The target is a DUF2059 domain-containing protein from Hyphomicrobiales.

Target sequence: MKITKWIKGGVLAIAVTGATMTASMAQEVTESHLEAARKAITAIEATARFDEILPNVALRITSQMIGNNPDLETQINEIVDTETLALVSRRADLEKEAALVYAKSISEADLNAIAAFYSSDAGKALLNNGAILAREVQQAAAVWQRGIERDLLENVNEKLKEVAPRSVDDKTDDAAETKTE

Starting minibinder: SGDTPEVRARKRKEIKEELRQFEKVPGYHVYKRLKRIYEAIVKVKGGKISDNQEIDRLTNIKTQVLKELRK

Predicted complex (target, then binder):
């Protein structure tokens, strides 16, 4: 029974240590770090693709509610318009959450360097061409992959003939030649 | 896109002209609603968006208007 008291004391100490370490990690994100993250997010347009969410959700909900209540079309349109516009300010919450994500993963110095680069003409050129470059490189990679697969298969088969001349290809070729002949 | 500033300006003009044609057809209420919502979003973002963001916005509006017209 004395062991039970000792174990309880140890468990309490572990819990306190764990909570302390978590609190210390949370305090490493300063306001200047968050500001660097906001600048970087703006420069790379990291959250811009989400601007269509609220408009598209508003249309989807409107269509669903009118479908269920066709006599209320005018009222539904007016209510969705009002409530959608009231939610637009929540866009700032998304930007804040994105800033926290970036600050937790990327140093303040690197975030400032990212913001500086992507605000430059070269950075903007890279950002503006990003989608087409990625697509065209992917197409080139697909062509390259087909050639690699073809050549690797051929080269492996040739090397297998050198290591086991009758057990891989000669068995297949001999069986075909025997049936033909 | 690998578009120059001149190409982006032409894309914006073309999409805006297409959307003006929808002002005369049943898709107008979708266009008007989305325009209002997007203008509110732009204001919350400080009133400045890049050319690519504007093109994306106009493209989504066009997509949704075309969906409405197919009903």
């Amino acid at each position: 029974m004395k062991i039970t008291k000792w174990i309880k004391g140890g468990v309490l100490a572990i819990a306190v240590t764990g909570a302390t370490m978590t609190a210390s990690m949370a305090q490493e994100v300063t306001e200047s770090h968050l500001e660097a993250a906001r600048k970087a997010i703006t420069a790379i347009e990291a959250t811009a693709r989400f601007d269509e969410i609220l408009p598209n959700v508003a249309l989807r909900i409107t269509s669903q509610m009118i479908g269920n209540n066709p006599d209320l079309e005018t009222q539904i349109n007016e209510i969705v318009d009002t409530e959608t516009l009231a939610l637009v300010s929540r866009r700032a919450d998304l930007e804040k959450e994105a800033a926290l994500v970036y600050a937790k993963s990327i140093s303040e110095a690197d975030l400032n360097a990212i913001a500086a680069f992507y605000s430059s003409d070269a950075g903007k050129a890279l950002l503006n061409n990003g989608a087409i470059l990625a697509r065209e490189v992917q197409q080139a990679a697909a062509v390259w992959q087909r050639g690699i697969e073809r050549d690797l298969l051929e080269n492996v088969n040739e090397k297998l003939k050198e290591v086991a001349p009758r057990s891989v290809d000669d068995k297949t070729d001999d069986a075909a030649e025997t049936k033909t002949e | 896109s690998g578009d120059t500033p001149e190409v982006r300006a032409r894309k914006r003009k073309e999409i805006k002209e297409e959307l003006r044609q929808f002002e005369k057809v049943p898709g107008y209420h979708v266009y008007k609603r989305l325009k209002r919502i997007y203008e509110a979003i732009v204001k919350v973002k400080g009133g400045k968006i890049s050319d690519n963001q504007e093109i994306d916005r106009l493209t989504n509006i066009k997509t949704q208007v075309l969906k409405e017209l197919r009903k």

All structures and changes in binding described here are predictions, not measurements.

## Variant 1: I37->L/K45->E

Both mutations fall in the binder's second helix, where I37 rests against target P55 and T84, and K45 forms a salt bridge with target D51 while lying near target R91. With I37->L/K45->E in place, predicted binding is weaker than for the working design, here the starting sequence, which is kept. The variant cannot be placed reliably on the target. Putting a negative charge beside target D51 is a plausible cause, though the reshaped side chain at 37 may contribute.

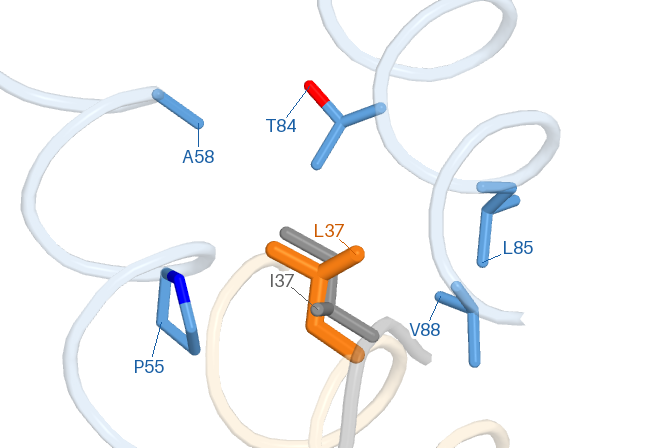
I37->L near target P55, T84 and V88, with the old side chain gray, the new one orange and target residues blue. Here and below, any dashes link polar atoms that lie close in one sampled model; the text follows the consensus of the predictions, so the two can differ.

## Variant 2: R8->M/S50->D

Binder R8, in the first helix, grazes target N128, and S50, in a loop, hydrogen-bonds to target E45. This variant's engagement with the target likely fades, and it is set aside. No dependable pose emerges. Aspartate would replace a hydrogen-bond donor with a charge that repels target E45, but that effect cannot be separated from losing the arginine.

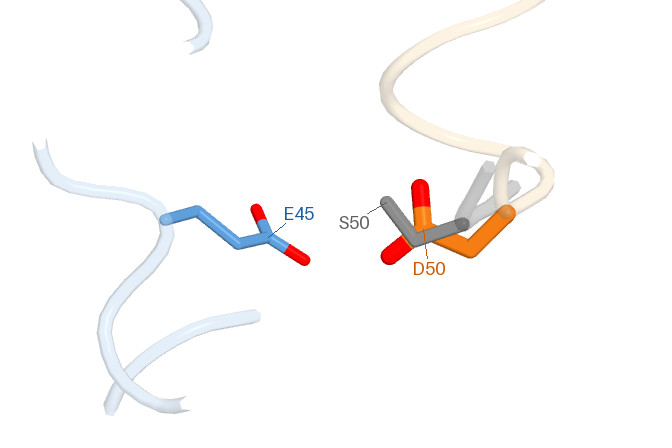
S50->D beside target E45.

## Variant 3: R33->N

R33, on the binder's second helix, hydrogen-bonds to target T62 and N77 and forms a salt bridge with target D81. R33->N is expected to weaken binding, so arginine stays. The asparagine only brushes target D81, and a new contact between binder V44 and target A92 does not compensate. This site probably needs arginine's reach and positive charge.

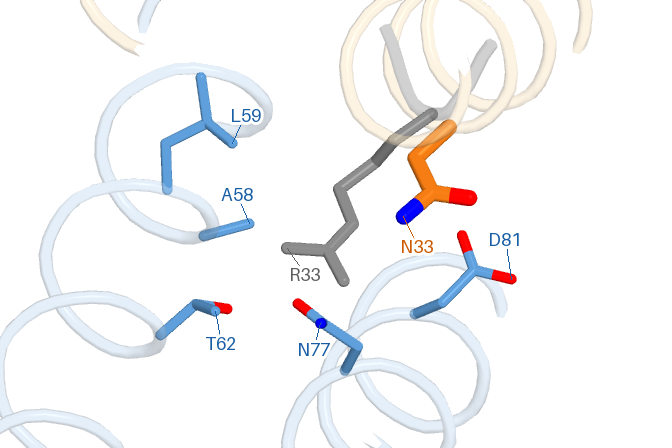
R33->N among target T62, N77 and D81.

## Variant 4: Y38->A

Binder Y38, also on the second helix, lies against target D51 and P55. With alanine in its place, predicted binding is much weaker than for the working design, and the mutation is dropped. The binder's placement becomes uncertain. Aromatic rings pack well against proline, and a methyl group presumably leaves too much of that surface uncovered.

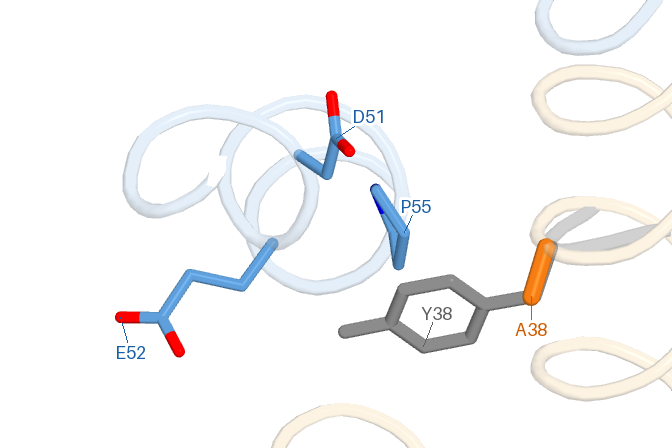
Y38->A near target D51, E52 and P55, with the variant laid onto the earlier pose.

## Variant 5: P26->G/E39->D

Neither binder P26, in a loop, nor E39, in the second helix, keeps steady contact with the target. The variant's engagement likely intensifies, and it becomes the working design. The new residues also stay clear of the target, but binder D3 now meets target I132, and binder R8 and R33 settle against target N128 and D81, respectively. A more flexible loop might let the helices seat better, although neither mutation is tested alone.

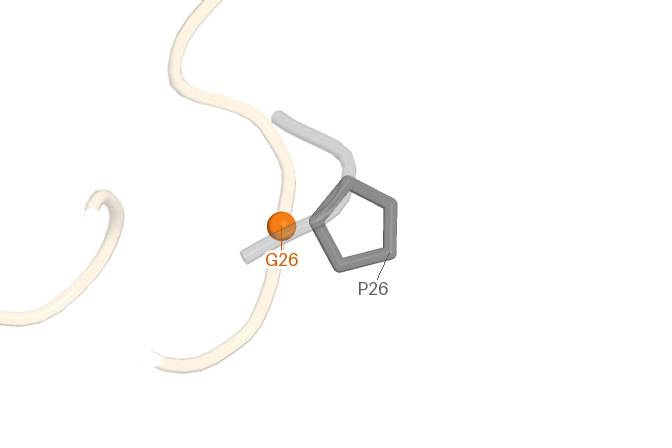
P26->G, with no target residue close enough to draw.

## Variant 6: L34->A/I41->V

On the binder's second helix, L34 covers target P55 and L59, while I41 touches target D51, P55 and V88. L34->A/I41->V is expected to weaken binding and is not kept. A34 hardly reaches target P55, and V41 trades that proline for target R91. Binder I37 and V44 pick up target L54 and S89, respectively, but the smaller side chains probably leave the hydrophobic patch around target P55 and L59 underfilled.

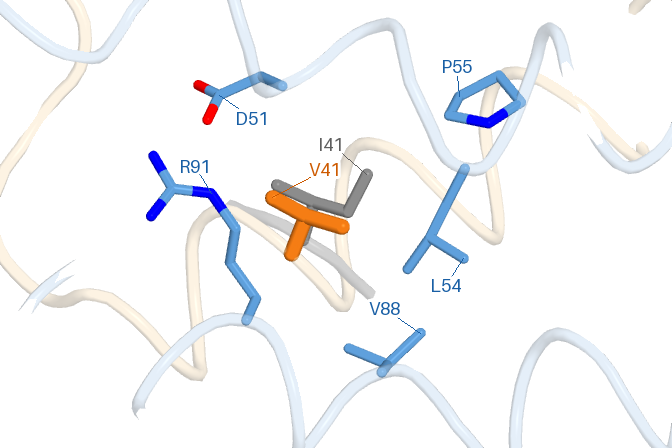
I41->V among target D51, P55, V88 and R91.

## Variant 7: Q21->E/V42->I

Binder Q21, in the first helix, and V42, in the second, have no lasting contact with the target. With Q21->E/V42->I in place, predicted binding is stronger than for the working design, and both mutations are carried forward. Neither new residue engages the target, so the contacts do not explain the gain.

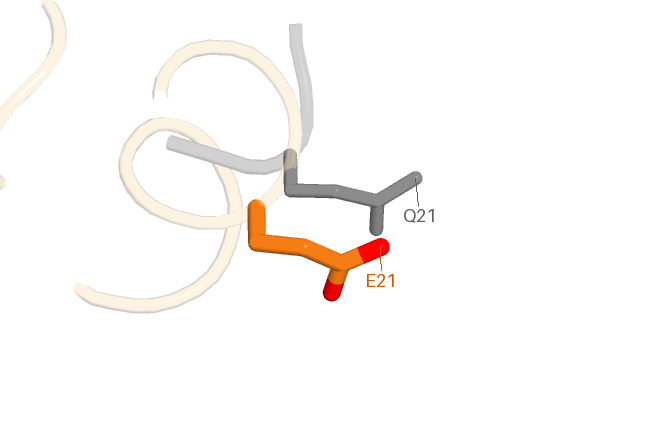
Q21->E, with no target residue near enough to show.

## Variant 8: V44->L/Q53->N

Binder V44, on the second helix, touches target V88. Q53, on the third, hydrogen-bonds to target E45 and lies against both it and target A48. The variant's engagement likely fades sharply, leaving the working design unchanged.

The binder shifts, bringing L44 to target P55 and N56, while N53 has no steady partner. Binder K45 loses its packing with target D51 and R91, and binder K71 its hydrogen bond to target S63. Extra bulk at 44, shorter reach at 53, or both could unseat the original pose.

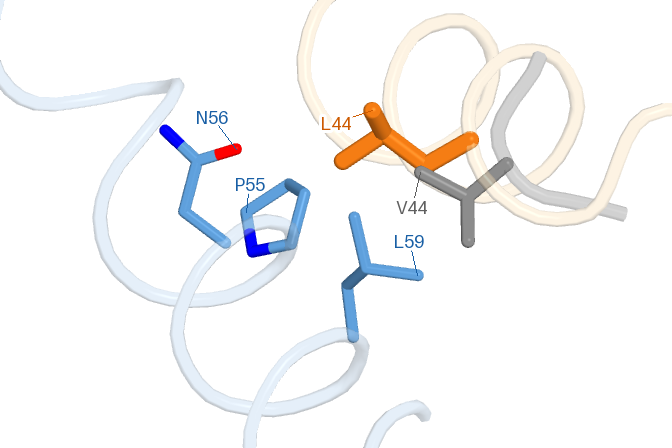
V44->L near target P55, N56 and L59, with the old binder laid onto the new pose.

## Variant 9: F22->L

F22 sits in the binder's first helix and makes no steady target contact. F22->L is expected to improve binding, and it joins the working design. Leucine stays off the interface too, yet binder D3 gains a backbone hydrogen bond with target N129, and the hydrogen bond from binder N52 moves from the backbone of target N128 to its side chain. The effect seems indirect, perhaps a small adjustment in how the binder's helices pack.

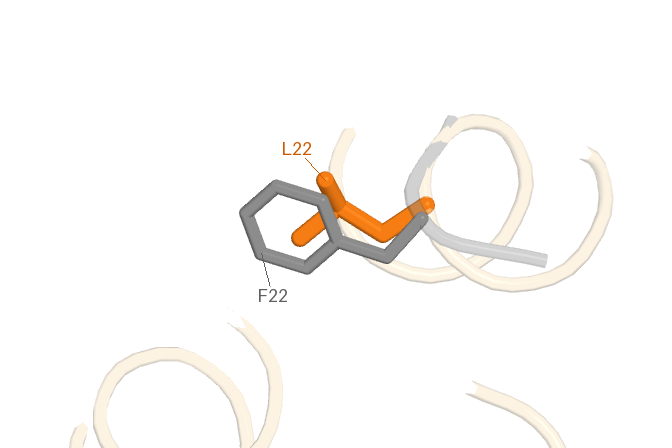
F22->L, with no target residue within drawing range.

## Variant 10: I41->V/K45->M

Binder I41 contacts target D51, P55 and V88, and binder K45 pairs with target D51 close to the like charge of target R91. With I41->V/K45->M in place, predicted binding is weaker than for the working design, which stands.

V41 again lets go of target P55, and M45 lies against target R91 and E95, unable to form a salt bridge. Despite new packing with target E52 and L54, binder R36 loses its salt bridge to target D81 and binder Q53 its hydrogen bond to target E45. These losses probably outweigh any relief of repulsion near target R91.

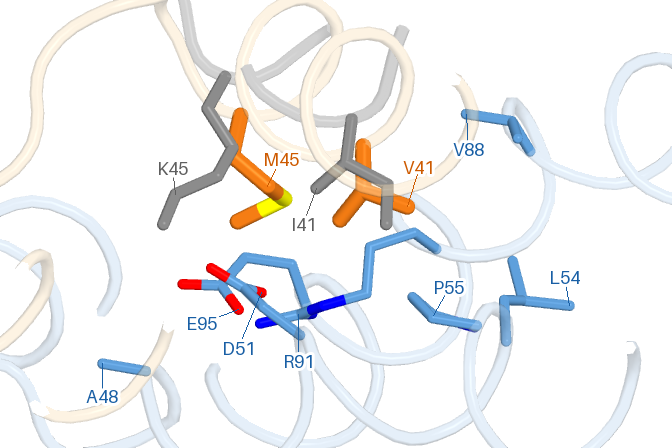
I41->V/K45->M near target D51, P55, V88, R91 and E95.

## Variant 11: Q53->L/Q64->M

On the binder's third helix, Q53 hydrogen-bonds to target E45 and touches target A48, while Q64 rests against target N56 and L59. Engagement with the target likely falls steeply, and the variant is discarded. Both replacements keep the same neighbors, and binder Y38 and V44 add contacts with target E52 and A92, respectively. The hydrogen bond to target E45 is gone, however, suggesting that packing alone is not enough at 53, though M64 may share the cost.

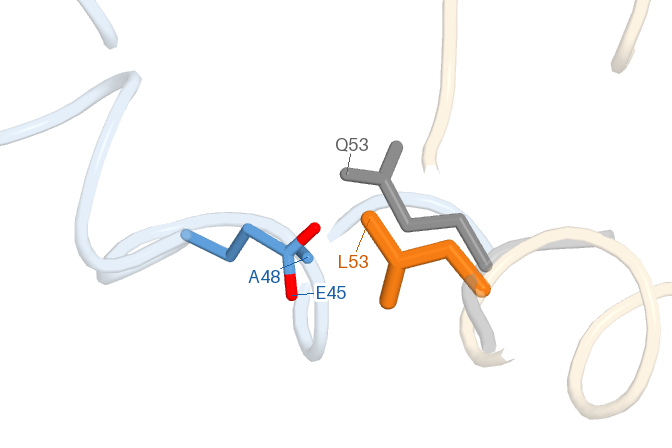
Q53->L beside target E45 and A48.

## Variant 12: Y38->K/Q64->Y

Binder Y38 covers target D51 and P55, and binder Q64 meets target N56 and L59. Y38->K/Q64->Y is expected to weaken binding greatly and is not adopted. The model finds no convincing arrangement. Lysine might seem suited to the acidic surroundings, but like alanine it lacks a ring to lay against the proline. The bulkier residue at 64 could also interfere.

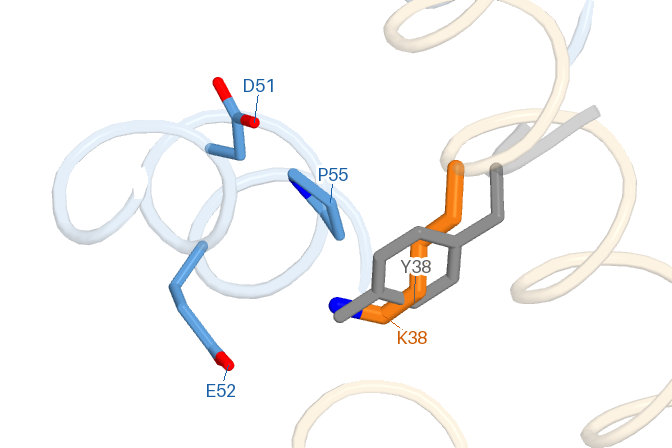
Y38->K near target D51, E52 and P55.

## Variant 13: L34->F/Y38->R

Binder L34 and Y38 sit a helical turn apart and share target P55, with L34 also reaching target L59 and Y38 target D51. With L34->F/Y38->R in place, predicted binding is far weaker than for the working design, and neither mutation is kept. The pose is unresolved. Phenylalanine may crowd the leucine's site, and arginine apparently does no better than lysine at standing in for tyrosine.

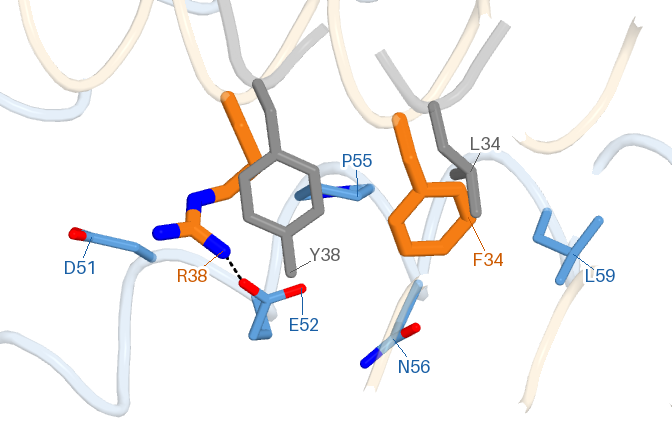
L34->F/Y38->R near target D51, E52, P55 and L59.

## Variant 14: K45->R/Q53->L

Binder K45 supplies the salt bridge to target D51, and binder Q53 the hydrogen bond to target E45. This variant's engagement likely fades markedly, so the working design is retained.

R45 preserves the salt bridge and lies against target A48 and R91, still facing the latter's positive charge. L53 keeps its packing but cannot hydrogen-bond, and binder D3 and N52 lose their bonds to target N129 and N128, respectively. Leucine at 53 is the likelier cause, since it also appears in variant 11, but it is never isolated.

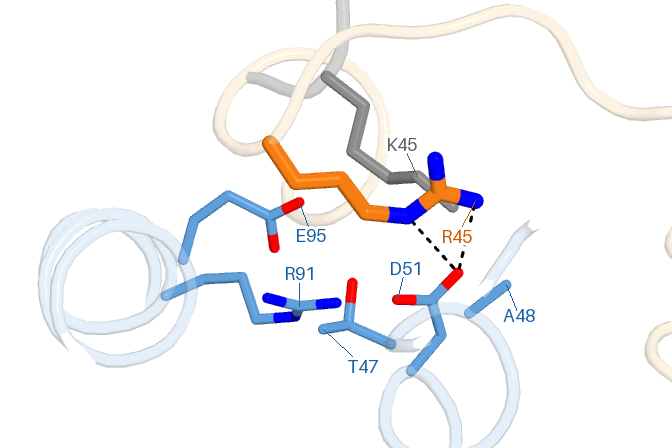
K45->R among target A48, D51 and R91.

## Variant 15: R33->Y/Q64->N

Binder R33 ties together target T62, N77 and D81, while binder Q64 touches target N56 and L59. R33->Y/Q64->N is expected to weaken binding severely and is left behind. Y33 ends up at a different patch, target R91, A92 and E95, and N64 only skims target S89. Binder V30 leaves target L59, and binder K71 leaves target S63. Without the arginine's polar network, the binder may lose its register on the target.

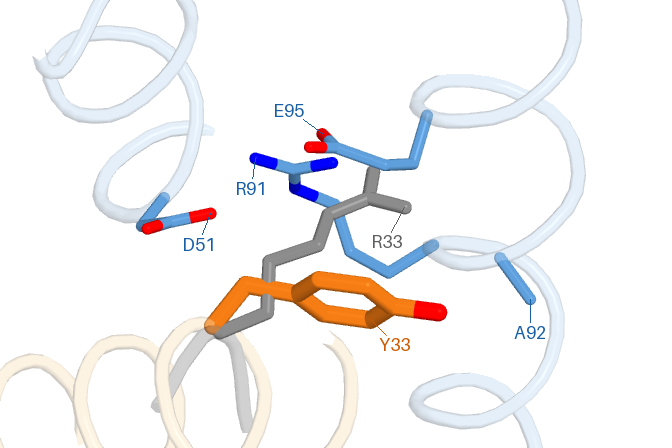
R33->Y near target R91, A92 and E95, with the old binder laid onto the new pose.

## Variant 16: R36->S/Q53->N

R36, on the binder's second helix, forms a salt bridge with target D81 and leans on target L85, while binder Q53 bonds to target E45. With R36->S/Q53->N in place, predicted binding is much weaker than for the working design, which carries on unchanged. No trustworthy pose results. Both side chains are shorter and may fall short of their acidic partners, with serine also giving up the charge.

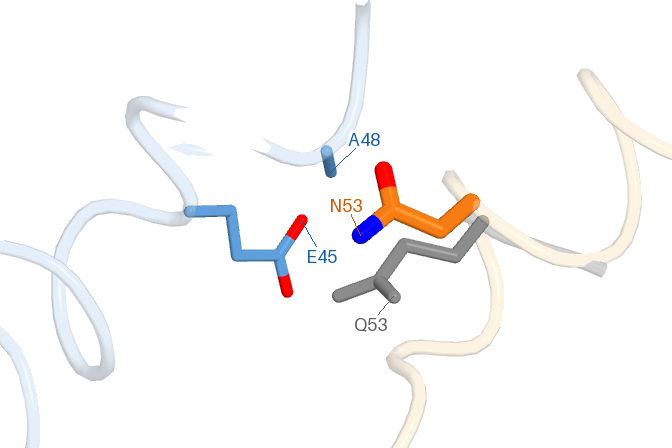
Q53->N near target E45 and A48, with the variant laid onto the earlier pose.

## Variant 17: R33->H/Q53->T

Binder R33 engages target T62, N77 and D81, and binder Q53 engages target E45 and A48. The variant's engagement likely drops substantially, and it is not taken forward. Its position on the target is uncertain. Histidine is shorter than arginine and mostly neutral, and threonine lacks glutamine's reach, so both polar anchors are plausibly lost.

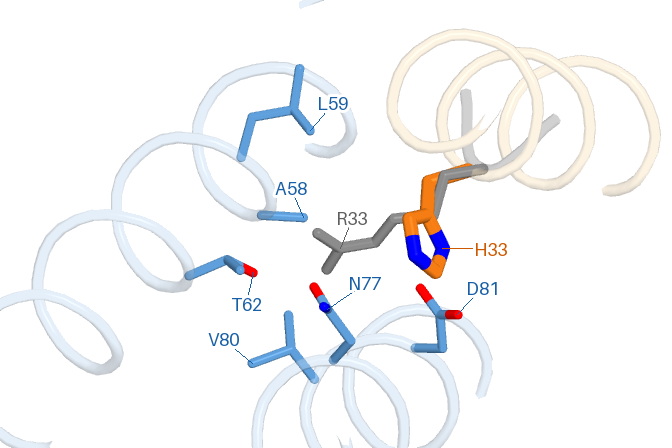
R33->H near target T62, N77 and D81, with the variant laid onto the earlier pose.

## What the predictions favor

The best design is variant 9, which carries Q21->E/F22->L/P26->G/E39->D/V42->I and is predicted to bind far better than the start, with a confidently modelled interface.

Final sequence: SGDTPEVRARKRKEIKEELRELEKVGGYHVYKRLKRIYDAIIKVKGGKISDNQEIDRLTNIKTQVLKELRK

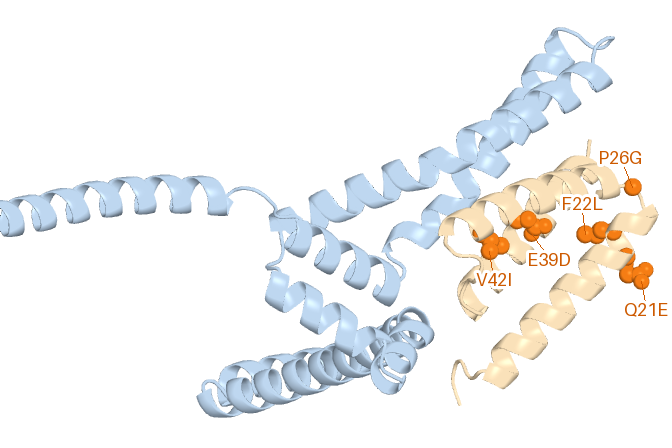
The final complex, with the target pale blue, the binder pale orange and the side chains that differ from the start as orange spheres.

Every retained mutation lies at a position without steady target contact. The predictions therefore favor preserving the binding face and adjusting the scaffold around it.

The binder's second helix carries most of the interface. V30, L34, I37, A40, I41 and V44 form a hydrophobic strip over target P55, L59, T84 and V88, where the original aliphatic sizes fare best. Binder position 38 appears to need an aromatic ring against target P55 and D51.

Around that strip, the target's acidic residues favor long hydrogen-bond donors: binder R33 and R36 for target D81, binder K45 for target D51, and binder Q53, alongside the smaller S50, for target E45. On the third helix, binder N60 and Q64 suit target N56 and its surroundings. Only positions 33 and 38 on this face are tested by single mutations, so the other preferences are less certain.

The predictions argue against acidic side chains facing target D51 or E45, against shrinking or enlarging the hydrophobic strip, and against replacing Y38 with a small or basic residue. They also disfavor shortening the polar anchors or trading their hydrogen bonds and salt bridges for packing alone.